The target is a KEOPS complex subunit from unclassified Candidatus Altiarchaeales, possibly a single domain of it: MKYRAILKTTSHDAESVAKALSVDNVQLDDLRIETRMEGDFIETTVEAENAHTFLNTLDDIIYCQMVAERAVNGGKGK

The starting binder is an antibody Fv: VH: DVQLQESGPGLVKPSQSLSLTCSVTGYSVTDLYLINWIRQFPGNKLEWMGYIDFEGDTVYNPSLKNRVSITRDTSKNQFFLKLNSVTAEDTARYYCTRYDYRYNYWGQGTLVTVSA VL: DIVMTQSQKFMSTSVGDRVSITCKASQNVYKFLAWYQQKPGQSPKLLIYSATRRNTGVPDRFTGSGSGTDFTLTINNMKSEDLADYFCQQLYKDPVTFGAGTKLELK

Here is the predicted structure of the unmutated complex.
């Protein structure tokens, strides 16, 4: 794959957020997404052949994590 | 916010080279971006010409590859398109775009006419 | 190359109507599909990215749907300012390719 990134993010509830992100994991010829949890870190690996797909996928992951964290934090008052 | 402005000669003679500048201003929260060059022909057909990525690597449309080059000057936040050996079929409005993971910004485009 | 087909070059509509513009890809582009609006004398404006997500500032009456090869842009409660050309664009595979456009006109 021409483009590769490893996103490391944190969350108060990394297990719940990592499970939510794992729904979007995919293994295709031109795109691979894998999410795992390591302690309080969420590690998402993205590999893509196309630059636009690569950047769009990074945006998707960041957006999906924001949504998941807001749902958790909304229940906790922020 | 990000703004893009294309500039360069509006008239180019056949067999010469077309050279355009994309000046990028404004704030972006990321260094991960692509600068694309896209042209729109009379009749509105859009054609992607290529990009330069955030590491300076380029990918070109195979239909243009031996004629097109995209370069940059990151200190001035400027990006350049060169298209060699132009013909009247290269008459179009030329756009630069910034694609980052959340936003896709377009310049206003500059018209280039290839005529004797 | 992935060919993007917008089968209707022109569509006649009225203010208040629900309008659906279609785009078909010659091969699977998954969700990597964008919709643009272009008015005369202006650059294309991004409406929808990732097939279904509205760009910032785009009114709720614009919705994108579909995945894979069949995509639709829907305008609910059509307004006069929505008269424009609409293009789809795939970003799954290089070269990036566009549909030929659909021009929305008043009846």
């Amino acid at each position: 794959m021409k483009y590769r990134a490893i996103l490391k993010t944190t969350s108060h509830d990394a297990e719940s957020v990592a499970k939510a992100l794992s729904v979007d994991n995919v293994q295709l010829d031109d795109l691979r997404i894998e999410t795992r949890m390591e302690g309080d870190f969420i590690e998402t690996t993205v590999e893509a052949e196309n630059a636009h797909t690569f950047l769009n996928t990074l945006d998707d992951i960041i957006y999906c994590q924001m949504v998941a964290e807001r749902a958790v934090n909304g229940g906790k008052g922020k | 916010d990000v703004q893009l402005q294309e500039s360069g000669p509006g008239l180019v003679k056949p067999s010469q080279s077309l050279s355009l500048t994309c000046s990028v201003t404004g704030y972006s929260v990321t260094d991960l971006y692509l600068i694309n060059w896209i042209r729109q022909f009379p009749g509105n057909k859009l054609e992607w010409m290529g990009y330069i990525d955030f590491e300076g690597d380029t990918v070109y449309n195979p239909s243009l590859k031996n004629r097109v080059s995209i370069t940059r000057d990151t200190s001035k936040n400027q990006f350049f398109l060169k298209l060699n050996s132009v013909t009247a079929e290269d008459t179009a409005r030329y756009y630069c775009t910034r694609y980052d993971y959340r936003y896709n910004y377009w310049g206003q485009g500059t018209l280039v006419t290839v005529s004797a | 190359d992935i060919v993007m087909t917008q089968s209707q070059k022109f569509m006649s509509t009225s203010v208040g109507d629900r309008v659906s513009i279609t785009c078909k890809a010659s091969q699977n582009v998954y969700k990597f599909l964008a919709w643009y609006q272009q008015k005369p004398g202006q650059s294309p404006k991004l409406l929808i990215y990732s097939a279904t997500r509205r760009n910032t500032g785009v009114p709720d009456r614009f919705t994108g749907s579909g995945s894979g090869t069949d995509f639709t842009l829907t305008i609910n409660n059509m307004k006069s300012e929505d008269l424009a050309d609409y293009f789809c664009q795939q970003l799954y595979k290089d070269p990036v390719t566009f549909g030929a456009g659909t021009k929305l006109e008043l009846k």

Binder residues carry the prefix H: (heavy chain) or L: (light chain), and unprefixed residues belong to the target. Numbering is sequential along each chain. All structures and binding effects here are computed, not measured in a laboratory.

The site centres on a target helix running through Ala51 to Tyr63. The heavy chain meets Ala51, His52 and Leu55, along with Tyr3 on a nearby strand. The light chain covers Thr53, Asn56 and Asp60 and reaches loop residues Leu28 and Asp30. Each variant is compared with the parent sequence, the best design up to that point.

## Position L:92

What happens on changing L:Tyr92 to Phe?

Result: The replacement is predicted to stabilize the complex and is carried forward. Without its hydroxyl, this CDR-L3 residue gives up its hydrogen bond and packing with target Asp30. Its backbone still bonds to Thr53 and now also to Asn50, while H:Tyr51 gains a hydrogen bond to the Ala51 backbone. The loop may settle better once released from Asp30.

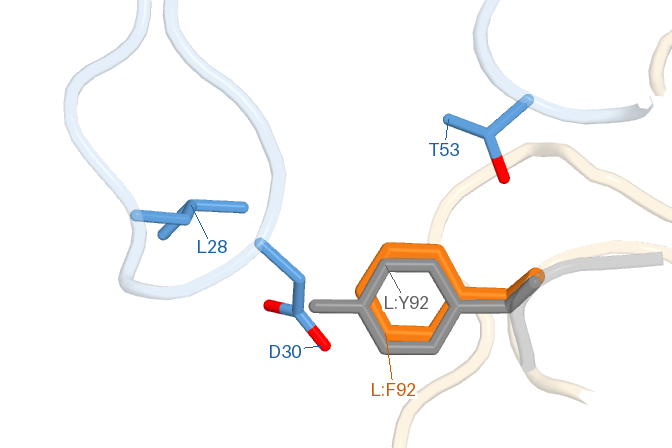
L:Tyr92 to Phe, with the old side chain gray, the new one orange, and target Leu28, Asp30 and Thr53 blue. Dashes in these pictures mark polar contacts in a single prediction; only those that persist from model to model count as bonds in the text.

## Positions H:57 and H:103

What comes of pairing H:Asp57 to Tyr with H:Tyr103 to Phe?

Result: The pair is predicted to destabilize the complex, so the parent sequence stays. Neither position, in CDR-H2 and CDR-H3 respectively, holds a lasting contact with the target before or after. The contacts do not explain the loss.

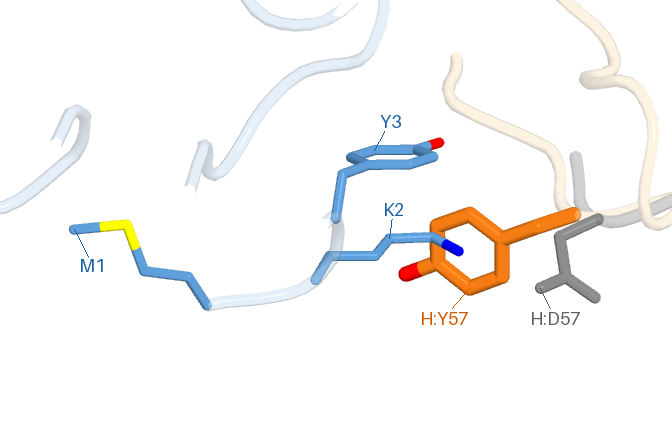
H:Asp57 to Tyr, with target Met1, Lys2 and Tyr3.

## Position H:51

How does H:Tyr51 to Asn fare in CDR-H2?

Result: This variant is predicted to destabilize the complex and is dropped. Tyrosine lies against target Ala51 and His52 and bonds to the Ala51 backbone, whereas asparagine only grazes His52, probably because it is too short. L:Asp94 gains a hydrogen bond to Asn50, but L:Phe92 loses its own, and the salt bridge from H:Arg102 to Asp59 disappears.

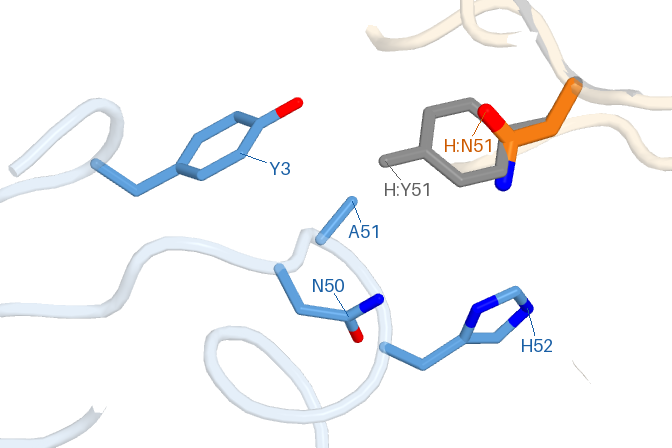
H:Tyr51 to Asn, with target Tyr3, Asn50, Ala51 and His52.

## Positions H:54 and L:31

What if H:Phe54 to Leu accompanies L:Lys31 to Tyr?

Result: Together they are predicted to destabilize the complex, and neither is kept. In the parent sequence, H:Phe54 rests against target Tyr3 and Phe54, and L:Lys31 forms a salt bridge with Asp60. The variant cannot be placed reliably on the target, so its contacts are unknown. Losing either the aromatic ring or the positive charge could be responsible.

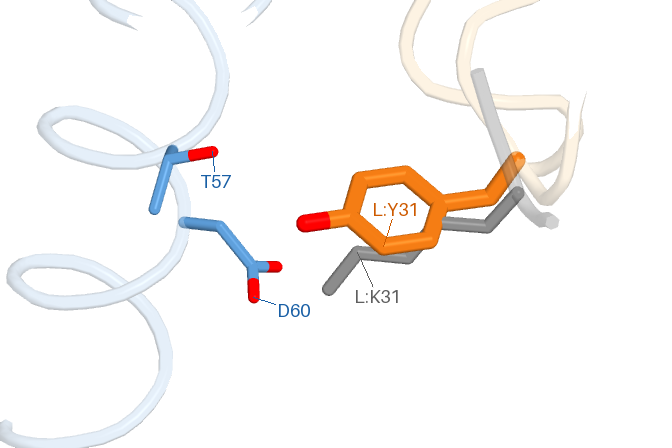
L:Lys31 to Tyr, with target Thr57 and Asp60.

## Across the heavy-chain loops

What is the combined effect of H:Leu34 to Phe, H:Phe54 to Trp, H:Asp57 to Tyr and H:Tyr101 to Ile?

Result: The set is predicted to stabilize the complex, and this variant becomes the parent sequence. H:Trp54 keeps the contacts with target Tyr3 and Phe54 and extends to Ala51 and Leu55, while H:Tyr57 reaches Lys2. Like their predecessors, H:Phe34 covers Ala51, His52 and Leu55, and H:Ile101 meets Asp59. Broader nonpolar coverage may outweigh the loss of the H:Arg102 salt bridge to Asp59, though this variant cannot separate the contributions.

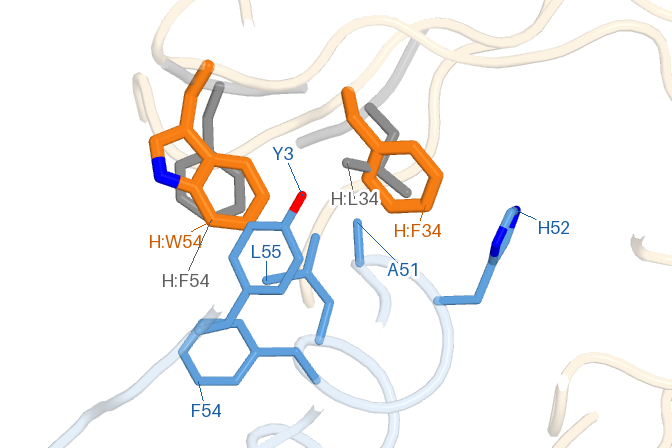
H:Phe54 to Trp and H:Leu34 to Phe, with target Tyr3, Ala51, His52, Phe54 and Leu55.

## Positions H:53 and H:101

How does the complex respond to H:Asp53 to Ile plus H:Ile101 to Leu?

Result: Strong destabilization is predicted, and the parent sequence stands. Beforehand, H:Asp53 hydrogen-bonds to target Tyr3 and H:Ile101 touches Asp59. Afterwards, no dependable binding geometry emerges. Isoleucine's side chain cannot make the bond to Tyr3, a plausible cause, although the leucine may contribute.

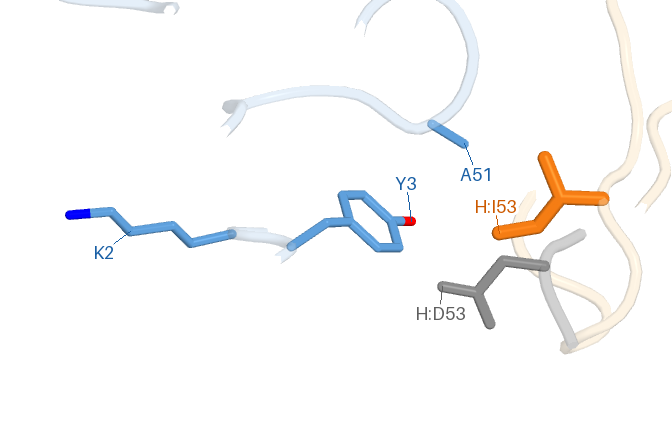
H:Asp53 to Ile, with target Lys2, Tyr3 and Ala51.

## Position H:53

What does H:Asp53 to Gly do on its own?

Result: It is predicted to destabilize the complex greatly and is discarded. Glycine loses both the hydrogen bond and the packing with target Tyr3, and neighbouring H:Trp54 leaves Ala51 and Leu55. H:Tyr51 picks up a bond to Tyr3 and H:Arg102 regains Asp59, apparently without compensating. The aspartate may both hold Tyr3 and help position CDR-H2.

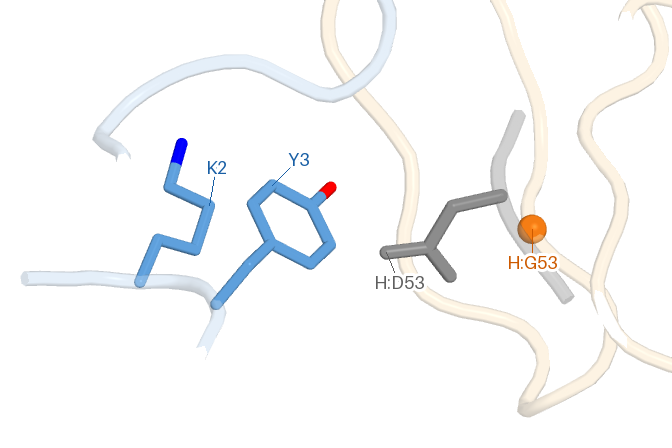
H:Asp53 to Gly, with target Lys2 and Tyr3.

## The hydroxyl at H:51

What follows from changing H:Tyr51 to Phe?

Result: The replacement is predicted to destabilize the complex sharply, so tyrosine stays. The ring still sits against target Ala51 and His52, but the hydrogen bond to the Ala51 backbone is gone. H:Phe34 also trades His52 for Tyr3, and H:Trp54 loses Ala51 and Leu55. Taken with the asparagine variant, this suggests that the position needs a polar group held at tyrosine's reach.

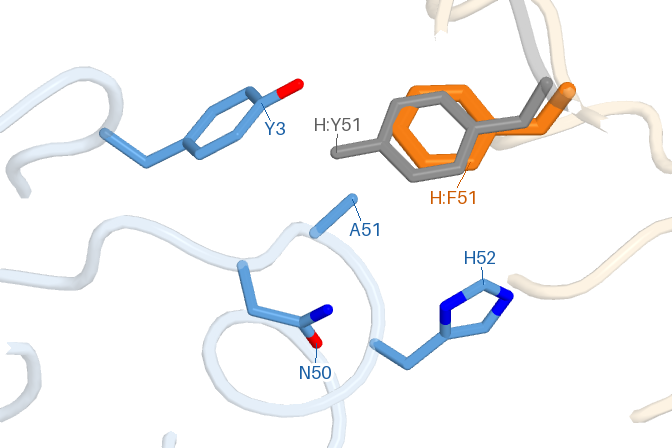
H:Tyr51 to Phe, with target Tyr3, Asn50, Ala51 and His52.

## Position H:54

What is the effect of reverting H:Trp54 to Phe?

Result: The reversion is predicted to destabilize the complex and is not adopted. Tryptophan spans target Tyr3, Ala51, Phe54 and Leu55, while phenylalanine in this background makes no persistent contact. Elsewhere, H:Asp53 gains a salt bridge to Lys2 and L:Ser50 loses its bond to Asn56. This isolated change suggests that the larger ring contributes to the earlier gain.

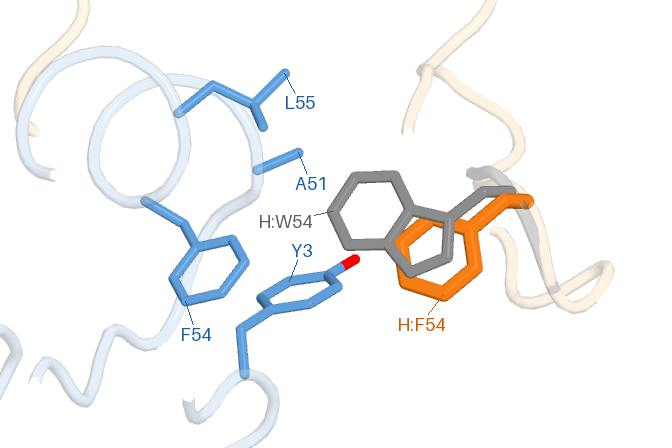
H:Trp54 to Phe, with target Tyr3, Ala51, Phe54 and Leu55.

## Positions H:32 and L:50

How do H:Leu32 to Val and L:Ser50 to Leu fare together?

Result: They are predicted to stabilize the complex, and both enter the parent sequence. In CDR-L2, serine's hydrogen bond to target Asn56 gives way to leucine packing against Asn56 and Asp60. In CDR-H1, the shorter valine retains only a faint contact with Leu55, and H:Trp54 loses Ala51. The added light-chain packing is a plausible source of the gain, but it is not tested alone.

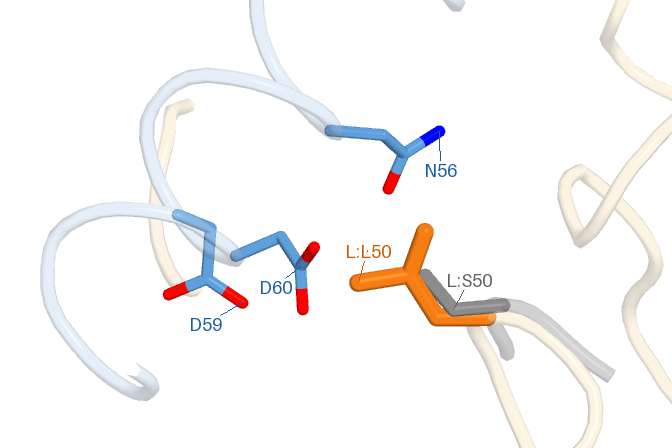
L:Ser50 to Leu, with target Asn56, Asp59 and Asp60.

## Positions H:32 and H:100

What about H:Val32 to Leu alongside H:Asp100 to Asn?

Result: This combination is predicted to destabilize the complex and is set aside. Both positions merely brush target Leu55, before and after. CDR-H3 loses a negative charge, but the contacts offer no explanation.

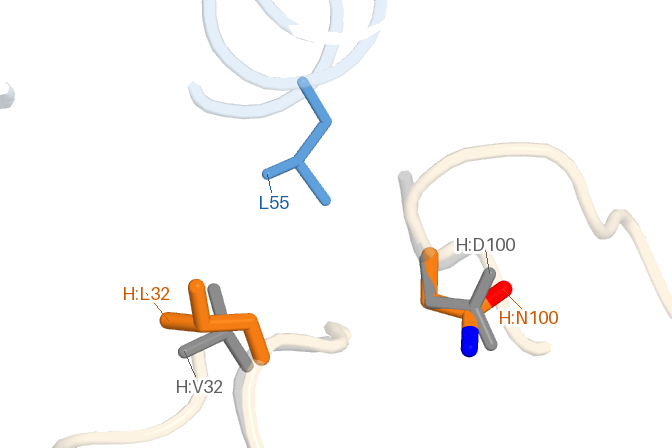
H:Val32 to Leu and H:Asp100 to Asn, with target Leu55.

## Positions L:50 and L:53

What happens when CDR-L2 takes L:Leu50 to Gln and L:Arg53 to Tyr?

Result: The variant is predicted to destabilize the complex strongly, leaving the parent sequence in place. Glutamine keeps leucine's packing and adds hydrogen bonds to target Asp59 and the Asn56 backbone. Tyrosine stays against Tyr63, but offers only a hydrogen bond to Asp60 in place of arginine's salt bridges with Asp59 and Asp60. Neutral hydrogen bonds may be a poor substitute for positive charge beside this acidic patch, though either replacement could contribute.

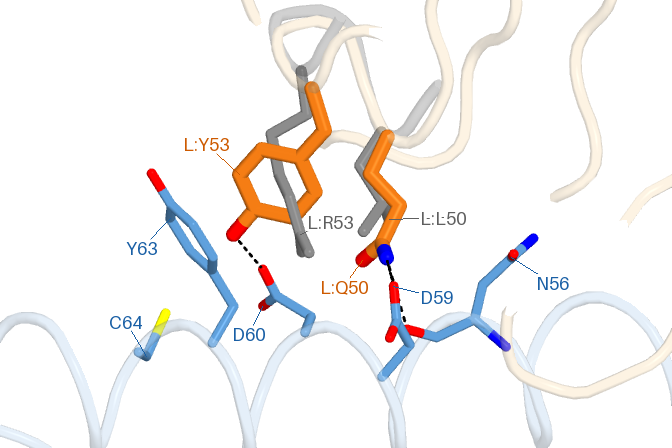
L:Leu50 to Gln and L:Arg53 to Tyr, with target Asn56, Asp59, Asp60 and Tyr63.

## Positions H:99 and H:104

What do H:Tyr99 to His and H:Asn104 to Gln do in CDR-H3?

Result: Stabilization of the complex is predicted, and both are carried forward. Either ring at H:99 only skims target His52 and Leu55, and neither amide at H:104 engages the target consistently. The reason for the gain is not evident from the contacts.

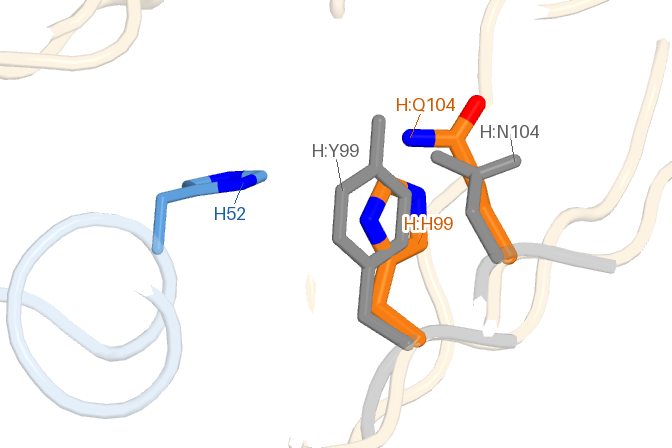
H:Tyr99 to His and H:Asn104 to Gln, with target His52.

## Positions H:57 and L:32

How does a variant with H:Tyr57 to Leu and L:Phe32 to Leu compare?

Result: It is predicted to destabilize the complex severely and is dropped. H:Tyr57 lies against target Lys2, whereas leucine only grazes Lys2 and Tyr3. At L:32, leucine keeps Thr53 and Asn56 but loses Leu31. The reach of an aromatic ring may matter at either position or both.

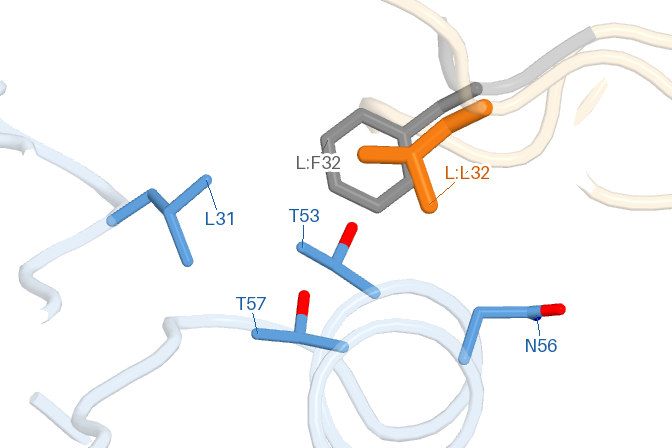
L:Phe32 to Leu, with target Leu31, Thr53, Asn56 and Thr57.

## Position L:30

What does L:Tyr30 to Gln do in CDR-L1?

Result: Predicted stability is essentially unchanged, and the parent sequence keeps tyrosine. Both side chains rest against target Leu28, suggesting that this contact does not require a ring.

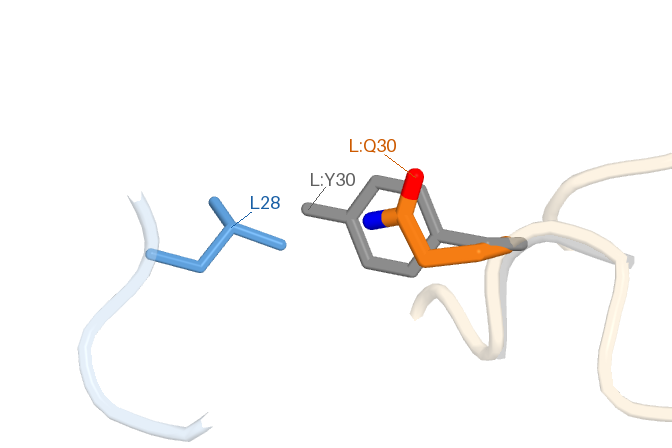
L:Tyr30 to Gln, with target Leu28.

## Positions H:53 and L:53

What comes of combining H:Asp53 to Gln with L:Arg53 to Val?

Result: The pair is predicted to destabilize the complex greatly and is not kept. It removes the aspartate that bonds to target Tyr3 and the arginine that pairs with Asp59 and Asp60. The modelled placement is too uncertain to show new contacts, but the loss agrees with earlier variants involving these positions.

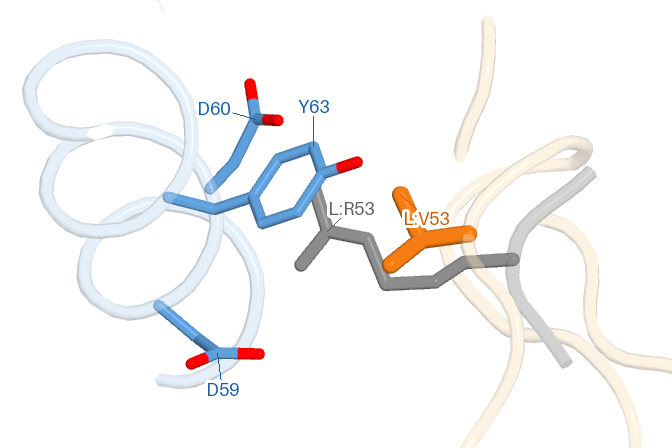
L:Arg53 to Val, with target Asp59, Asp60 and Tyr63.

## The resulting design

The best design overall is the variant that adds H:His99 and H:Gln104: VH: DVQLQESGPGLVKPSQSLSLTCSVTGYSVTDVYFINWIRQFPGNKLEWMGYIDWEGYTVYNPSLKNRVSITRDTSKNQFFLKLNSVTAEDTARYYCTRHDIRYQYWGQGTLVTVSA VL: DIVMTQSQKFMSTSVGDRVSITCKASQNVYKFLAWYQQKPGQSPKLLIYLATRRNTGVPDRFTGSGSGTDFTLTINNMKSEDLADYFCQQLFKDPVTFGAGTKLELK

It also carries L:Phe92, H:Phe34, H:Trp54, H:Tyr57, H:Ile101, H:Val32 and L:Leu50. Its complex is predicted to be far more stable than the starting one, with moderate confidence in the modelled interface.

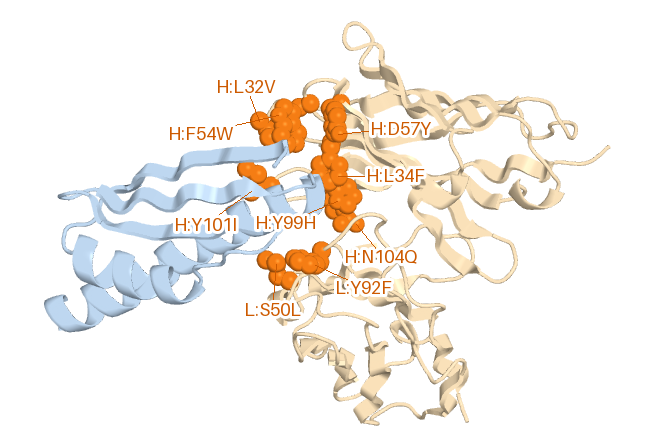
The whole final complex, with the target pale blue, the binder pale orange, and side chains that differ from the start as orange spheres.

## What does this target want from a binder?

The predictions speak most clearly about CDR-H2, where single replacements isolate the effects. They favor tyrosine at H:51 to bond with the target's Ala51 backbone, aspartate at H:53 to bond with Tyr3, and tryptophan at H:54 to cover Tyr3, Phe54 and Leu55. In CDR-L3 they favor phenylalanine over tyrosine at L:92, whose backbone bonds to Asn50 and Thr53.

Less directly, the combined variants favor positive charges at L:31 and L:53 facing the acidic patch of Asp59 and Asp60, with leucine beside them at L:50. They also favor aromatic rings at L:32, H:34 and H:57, although tyrosine at H:57 appears in both a gain and a loss. H:Asn36 and L:Leu91 engage target His52 but remain untested, while L:30 tolerates glutamine.

The predictions argue against removing the H:51 hydroxyl, replacing the H:53 aspartate, shrinking the H:54 ring, or trading the light chain's salt bridges to the helix for neutral contacts.